Interviewer: The target is indole-3-glycerol phosphate synthase: MSDVLRAICNDTRDSVARRRLARPESVLRQHIADANDQTRGFAQALSAVADRGHWALIAEIKKASPSAGLIRPDFDPVTLAQAYHRAGAACLSILTEETRFLGAEEYLVAARAAVPLPVLRKDFMIDPWQVLEARAMGADCILLILAALDNAQAAEMEALAHDLDMDVLAEVHDEGEMERALACLTTPLIGVNNRNLKTLVTDLTTTERLARMLPEGRVLVAESGLRTRDDLARMGAVGARRFLIGEHFMRQPDVEAATRALIAP

The starting nanobody, numbered sequentially, is: EVQLVESGGGVVQPGRSLRLSCAASGFTISLYAMHWVRQAPGKGLEWIGNILLGGFTYYNPSLKSLVTISRDDSTNTLYLQMNSLRAEDTAIYYCARELSEFPDDTYWGKGTLVTVSS

The predicted pose of the binder on its target:
């Protein structure tokens, strides 16, 4: 496990312990029942775009990261979500991790209210309580990072997410994590992160290697290191039609134009 | 203009310590993620670690016990302290601002050579 990932997961355990006291599982479950709000079909939205032969974008709203620092000082999740929606993004990914990514639950809530797109809660899931919390805030998909979880934890949280009508994006970095994801998870969405979390080297060959391991019934989501139409075409050559992209767009003055330039047919 | 100038390299004996400096100009160092990266002869780039906004530090797990990264905001300078140096630590050491997913978007210094030799 990388130094950053370990530190974030340890802090997350402490934060969850405090937040659970204020909002125990029974309170979260009551909120979900009272809201009577259906999820928006995250996996289905991606497939609808990919099946038309277009690039299915999971457009990320991210203010900062541990590697880049502050990426977008002028940050409005509502305006960003609307720009992504107008440009043809299939889904949103919204950072909610507060200390290293400067994310917030409020950003997810506001963005989801502003557009009809399904949303991924981009955070570090280490406790089933967080899966309930994600559903209560309106997430349509959660992230399970195989580098942060053992097989039993990942399987438990996936089962809970599916019971709550959310999709799961399983994120892997190498062959060992891919094998574990395929063995212990049923989600169709397998995200390959081209950035090595220990070395911070970004290499598109990671997706090319791991694409060979996907059986029928699982679809590839390529993450990190993507900014040109040639990059998308390269990933498409190994079967990737779905992409999670953030840093590139967050650095652009006109997010709608940059997104359209990348994914428009 | 953003500039990063490394210094403090040279020949050092195994087992000794060395502190490298990176003088930054054209921006305020404390507002960015600052990194140290090295390249041994015939090898690729190896990330050493960083220091973020707020002062959080993270390291390559293989080097974590041997290095410390710090900065002095009053002099706009980044530091790398290296201890118990080994021959395998011979490399060109670079500082970098905002280690991007896209290497050509990263601001690099010119590097300083460290040679660990008896």
């Amino acid at each position: 496990m990388s130094d950053v990932l370990r530190a974030i997961c340890n802090d997350t355990r402490d934060s969850v312990a405090r937040r659970r006291l204020a909002r125990p599982e029974s309170v979260l479950r009551q909120h979900i029942a009272d809201a009577n709000d259906q999820t928006r079909g995250f996996a289905q939205a991606l497939s609808a775009v990919a099946d038309r032969g277009h690039w299915a974008l999971i457009a990320e709203i991210k203010k900062a990261s541990p590697s880049a620092g502050l990426i977008r000082p002028d940050f409005d999740p509502v305006t960003l979500a609307q720009a992504y929606h107008r440009a043809g993004a299939a889904c949103l990914s919204i950072l909610t991790e507060e200390t290293r990514f400067l994310g917030a639950e409020e950003y997810l809530v506001a963005a989801r209210a502003a557009v009809p797109l399904p949303v991924l809660r981009k955070d570090f899931m280490i406790d089933p309580w967080q899966v309930l919390e994600a559903r209560a805030m309106g997430a349509d998909c959660i992230l399970l990072i195989l580098a942060a979880l053992d097989n039993a934890q990942a399987a438990e949280m996936e089962a809970l997410a599916h019971d709550l009508d959310m999709d799961v994006l399983a994120e892997v970095h190498d062959e060992g994590e891919m094998e574990r994801a395929l063995a212990c998870l049923t989600t169709p969405l397998i995200g390959v992160n081209n950035r090595n979390l220990k070395t911070l080297v970004t290499d598109l060959t990671t997706t090319e290697r791991l694409a060979r391991m996907l059986p029928e019934g699982r679809v590839l989501v390529a993450e990190s290191g993507l900014r040109t139409r040639d990059d998308l075409a390269r990933m498409g050559a190994v079967g990737a039609r779905r992409f999670l992209i953030g840093e590139h767009f967050m650095r652009q003055p006109d997010v709608e134009a940059a997104t359209r330039a990348l994914i428009a047919p | 203009e953003v500039q990063l100038v490394e210094s403090g390299g040279g020949v050092v004996q195994p087992g000794r310590s060395l502190r490298l400096s990176c003088a930054a100009s054209g921006f305020t160092i404390s507002l960015y993620a600052m990194h140290w990266v090295r390249q041994a002869p015939g090898k690729g780039l190896e990330w050493i670690g960083n220091i973020l906004l707020g002062g959080f530090t993270y390291y390559n797990p293989s080097l974590k016990s041997l290095v410390t990264i710090s900065r002095d905001d009053s002099t706009n300078t980044l530091y790398l302290q290296m201890n118990s140096l080994r021959a395998e630590d011979t490399a060109i050491y670079y500082c970098a601002r905002e280690l991007s997913e896209f290497p050509d978007d990263t601001y690099w210094g010119k590097g300083t050579l460290v040679t660990v030799s008896s």

Designer: Every structure and effect on binding here is predicted by computation, not measured.

Interviewer: What does S100T do in the binder's CDR3?

Designer: S100 hydrogen-bonds to target E247 and, through its backbone, to R195. Predicted affinity increases, making this design the current lead. T100 keeps only the R195 bond, while binder A33 gains contacts with target S67 and A68. The benefit may be indirect, through a shift in seating.

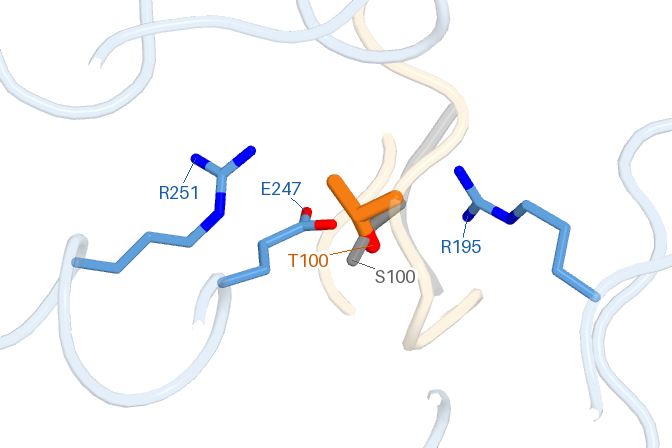
S100T is shown beside target R195, E247 and R251, with the old side chain gray, the new one orange and target residues blue. Only one of the repeated predictions is pictured each time, with dashes for its possible hydrogen bonds; the discussion ignores those that don't recur across predictions.

Interviewer: What about L31D, L53I and Y58F together?

Designer: Binder L31 grazes target L70, L53 rests on G69, and Y58 lies against D3, V4 and A7 while hydrogen-bonding to R100. Predicted binding is much weaker. I53 adds contact with L70, but F58 loses the R100 bond, and binder A33 and Y59 lose backbone bonds. No single edit can be blamed.

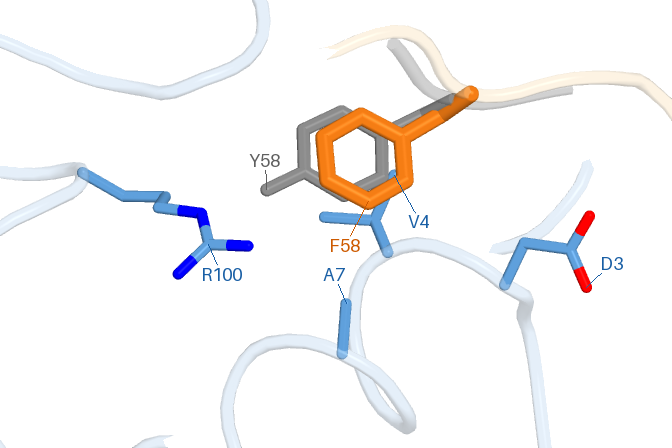
Y58F is shown with target D3, V4, A7 and R100.

Interviewer: And Y58F with E98L and T100S?

Designer: Y58 and T100 bond to target R100 and R195 respectively, while E98 touches A68 and forms a salt bridge with R251. Predicted affinity falls sharply. No reliable pose emerges, so the new contacts are unknown, though removing the charge that pairs with R251 plausibly contributes.

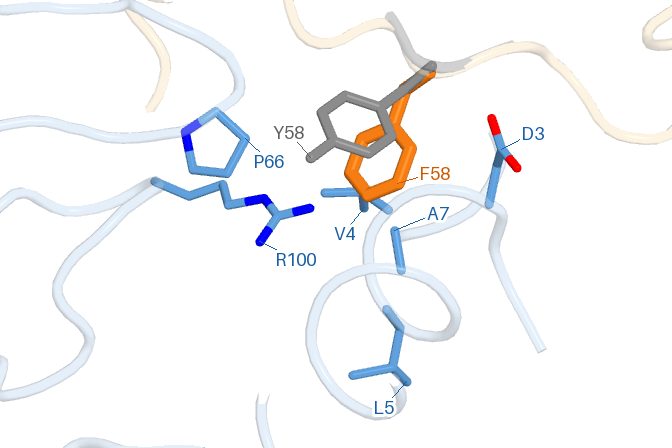
Y58F is overlaid on the earlier pose, near target V4, A7, P66 and R100.

Interviewer: How do A33G and T100E fare?

Designer: A33, in CDR1, nestles against target S67 and A68, and T100 has its backbone bond to R195. This design binds more weakly in the prediction. E100 gains a salt bridge with target K62 but sits near the negative E247, and binder H35 loses its hold on S67. Repulsion or the missing alanine methyl could outweigh the gain.

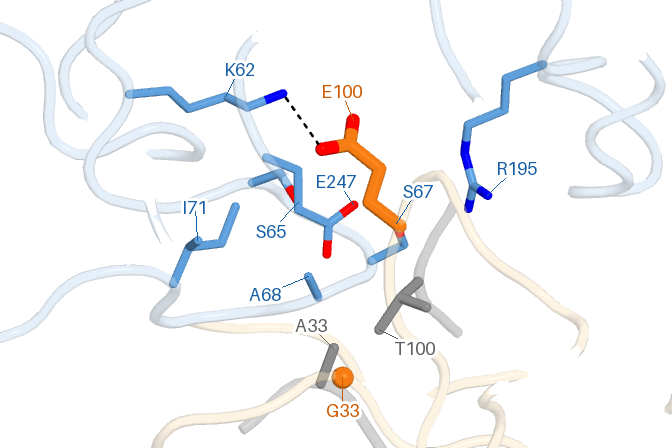
T100E and A33G appear with target K62, S67, A68, R195 and E247.

Interviewer: What happens with Y32W and E101R?

Designer: Y32 brushes target A68 and G69, while E101 contacts S224 and E247 and bonds to the G225 backbone. Modelled affinity decreases greatly, and the binder cannot be placed with confidence. Added bulk or reversed charge might be responsible.

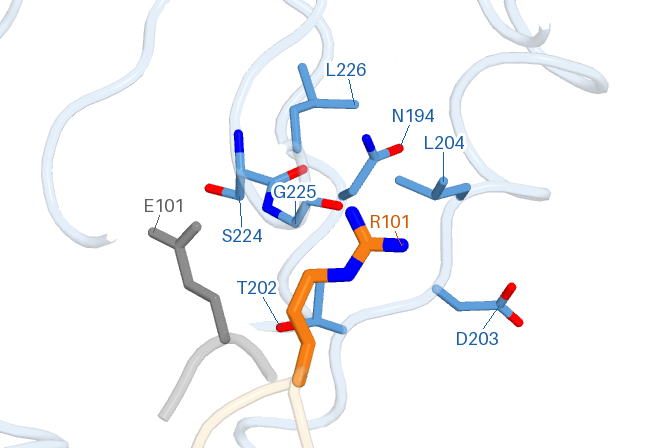
E101R is overlaid on the earlier pose, near target T202, S224, G225 and L226.

Interviewer: Suppose CDR2 takes L52S and Y58F?

Designer: L52 leans on target P66, and Y58 spans D3, V4, A7 and R100. Predicted binding is stronger, so both edits join the current lead. S52 still touches P66 and now hydrogen-bonds to its backbone, while F58 trades D3 and R100 for P66. A small hydroxyl side chain seems to suit this loop, although neither edit is isolated.

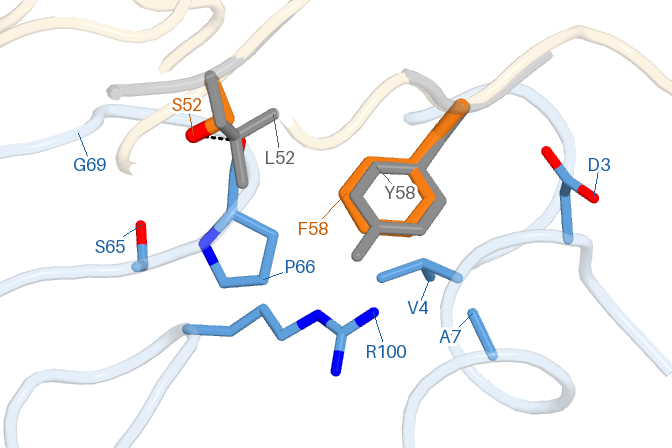
Y58F and L52S are shown with target V4, A7, P66 and R100.

Interviewer: What comes of I29F, F58Y and L99M?

Designer: I29 has no stable target contact, F58 touches V4, A7 and P66, and the backbone of L99 bonds to target S67 and R195. Predicted affinity increases, and all three carry forward. Y58 recovers the R100 bond, and M99 adds a bond to S67 and reaches target L200. Either could help, as might an indirect effect of F29, which still makes no lasting contact.

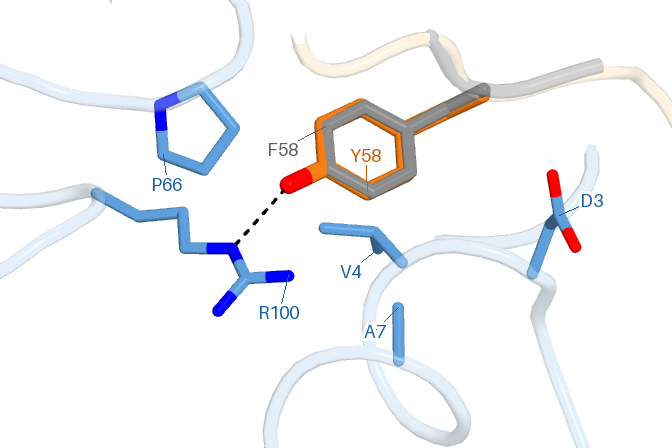
F58Y appears beside target D3, V4, A7, P66 and R100.

Interviewer: And S52W with T100S?

Designer: S52 holds target P66, while T100 now only skims R195, E247 and R251. The result is weaker predicted binding. S100 bonds to E247, and W52 reaches target A64, G69, R100 and L102 but gives up P66. The broader contact probably fails to replace that backbone bond.

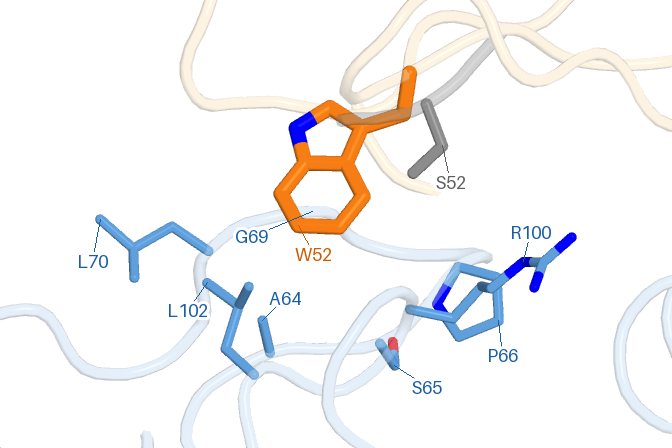
S52W is shown among target A64, P66, G69, R100 and L102.

Interviewer: How about S52Y and Y58R?

Designer: Both old residues touch target P66, and Y58 also meets V4, A7 and R100. Computed affinity drops steeply. Y52 touches P66 but bonds to the R100 backbone instead, R58 contacts only V4 and L200, and binder F56 leaves target T99 and R100. Crowding at 52 and losing the ring at 58 may both disturb this patch.

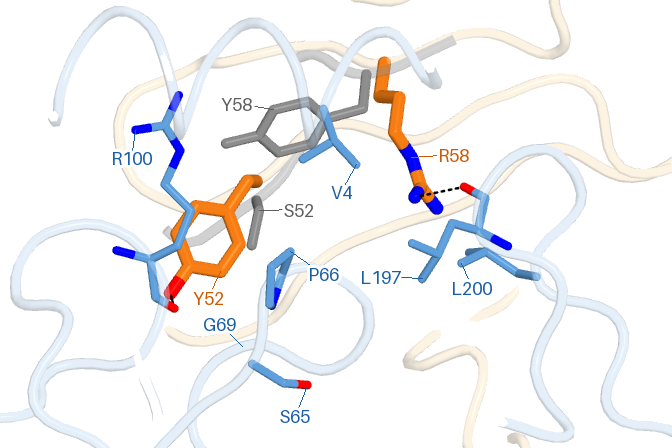
S52Y and Y58R appear with target V4, P66, R100 and L200.

Interviewer: What does D105N do alone?

Designer: D105, in CDR3, forms a salt bridge with target R227. Predicted affinity is essentially unchanged, and the current lead stays. N105 only grazes target E247 and R251, while binder T100 gains a bond to E247. The bridge looks dispensable, perhaps because binder D104 also pairs with R227.

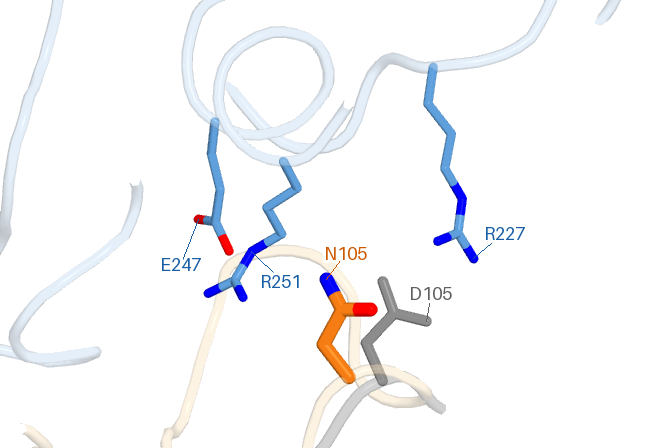
D105N is shown with target R227, E247 and R251.

Interviewer: And F102Y?

Designer: F102 lies against target G225, L226, R227 and H248. Predicted binding holds about level, so the edit is not kept. Y102 preserves those contacts, touches E247 and bonds to the L226 backbone, but binder D104 loses its salt bridge. Gain and loss may cancel.

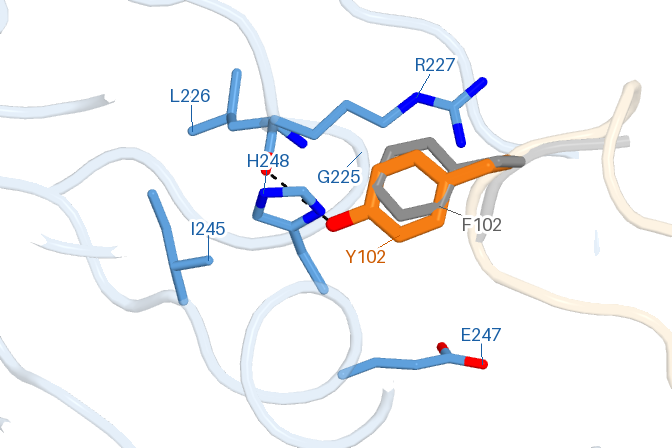
F102Y appears among target G225, L226, R227, E247 and H248.

Interviewer: What about L31N with T100S?

Designer: L31 now rests on target L70, with a bond between their backbones, and T100 has only glancing contacts. There is little change in predicted affinity, and neither edit is retained. N31 keeps both L70 interactions, and S100 bonds to target E247. A backbone bond presumably tolerates the swap at 31, and threonine's earlier advantage is not evident in this combination.

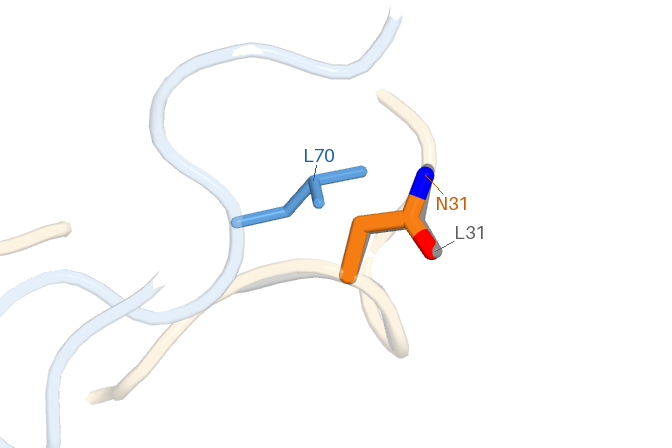
L31N is shown beside target L70.

Interviewer: What does A33I do?

Designer: A33 fits against target S67 and A68, bonding backbone to backbone with A68. Predicted binding becomes far weaker. I33 touches G69 instead, binder L31 loses target L70, and S52 loses its bond to P66. The branched side chain likely pushes the binder off this closely fitted loop.

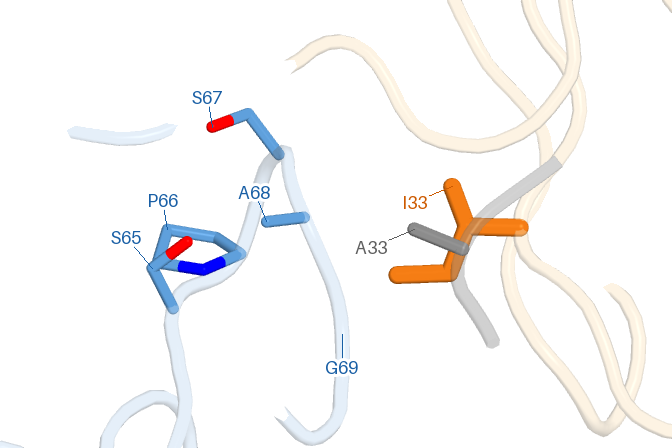
A33I appears with target S65, P66, S67, A68 and G69.

Interviewer: And Y58F with E98G?

Designer: Y58 hydrogen-bonds to target R100, while E98 touches A68 and pairs with R251. Predicted affinity decreases. F58 keeps its packing without the hydrogen bond, and G98 hardly reaches S67 and A68. Since F58 also appears in an improved design, the lost salt bridge is the likelier cause, though the edits are not separated.

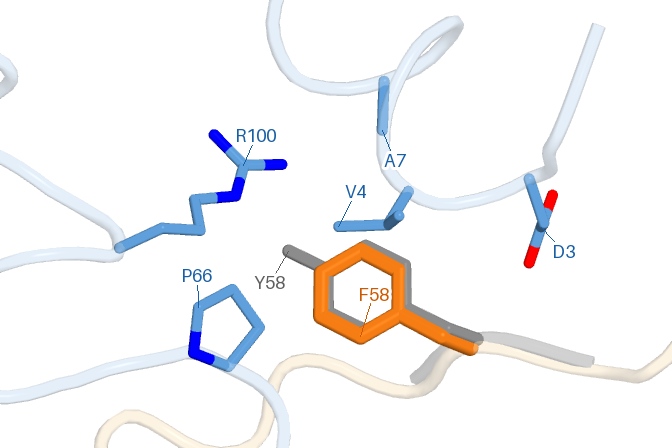
Y58F is shown against target D3, V4, A7, P66 and R100.

Interviewer: Which design comes out best?

Designer: The current lead, carrying I29F, L52S, L99M and S100T, with Y58 restored. Its predicted binding is far stronger than the starting design's, and its interface is modelled with confidence.

Its sequence is: EVQLVESGGGVVQPGRSLRLSCAASGFTFSLYAMHWVRQAPGKGLEWIGNISLGGFTYYNPSLKSLVTISRDDSTNTLYLQMNSLRAEDTAIYYCAREMTEFPDDTYWGKGTLVTVSS

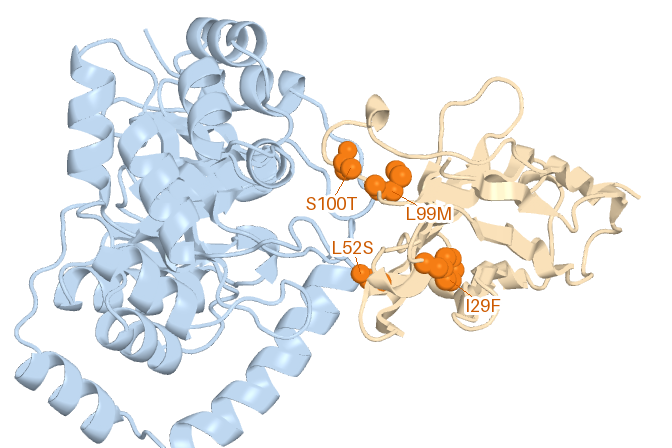
The whole complex shows the target in pale blue and the binder in pale orange, with side chains changed from the start as orange spheres.

Interviewer: So what does this target want from a binder?

Designer: The predictions favor a close fit to the target loop from P66 to L70, with hydrogen bonds to its backbone from binder positions 31, 33, 35, 50, 52 and 99. That fit goes with alanine at 33 and serine at 52. They also favor an aromatic ring at 58 against target V4, A7 and P66, and methionine at 99 suits target L200.

In CDR3, the preferred design pairs E98 with target R251, bonds E101 to the G225 backbone and sets an aromatic ring at 102 near H248, with acidic side chains beside R227. Positions 102 and 105 tolerate conservative swaps.

The clearest thing to avoid is bulk at 33. Large rings at 52, arginine at 58 or 101, glutamate at 100 and removal of the acid at 98 also accompany weaker predicted binding, though only in designs with several edits. Extra contacts appear to be worth little when they cost the bonds to that target loop.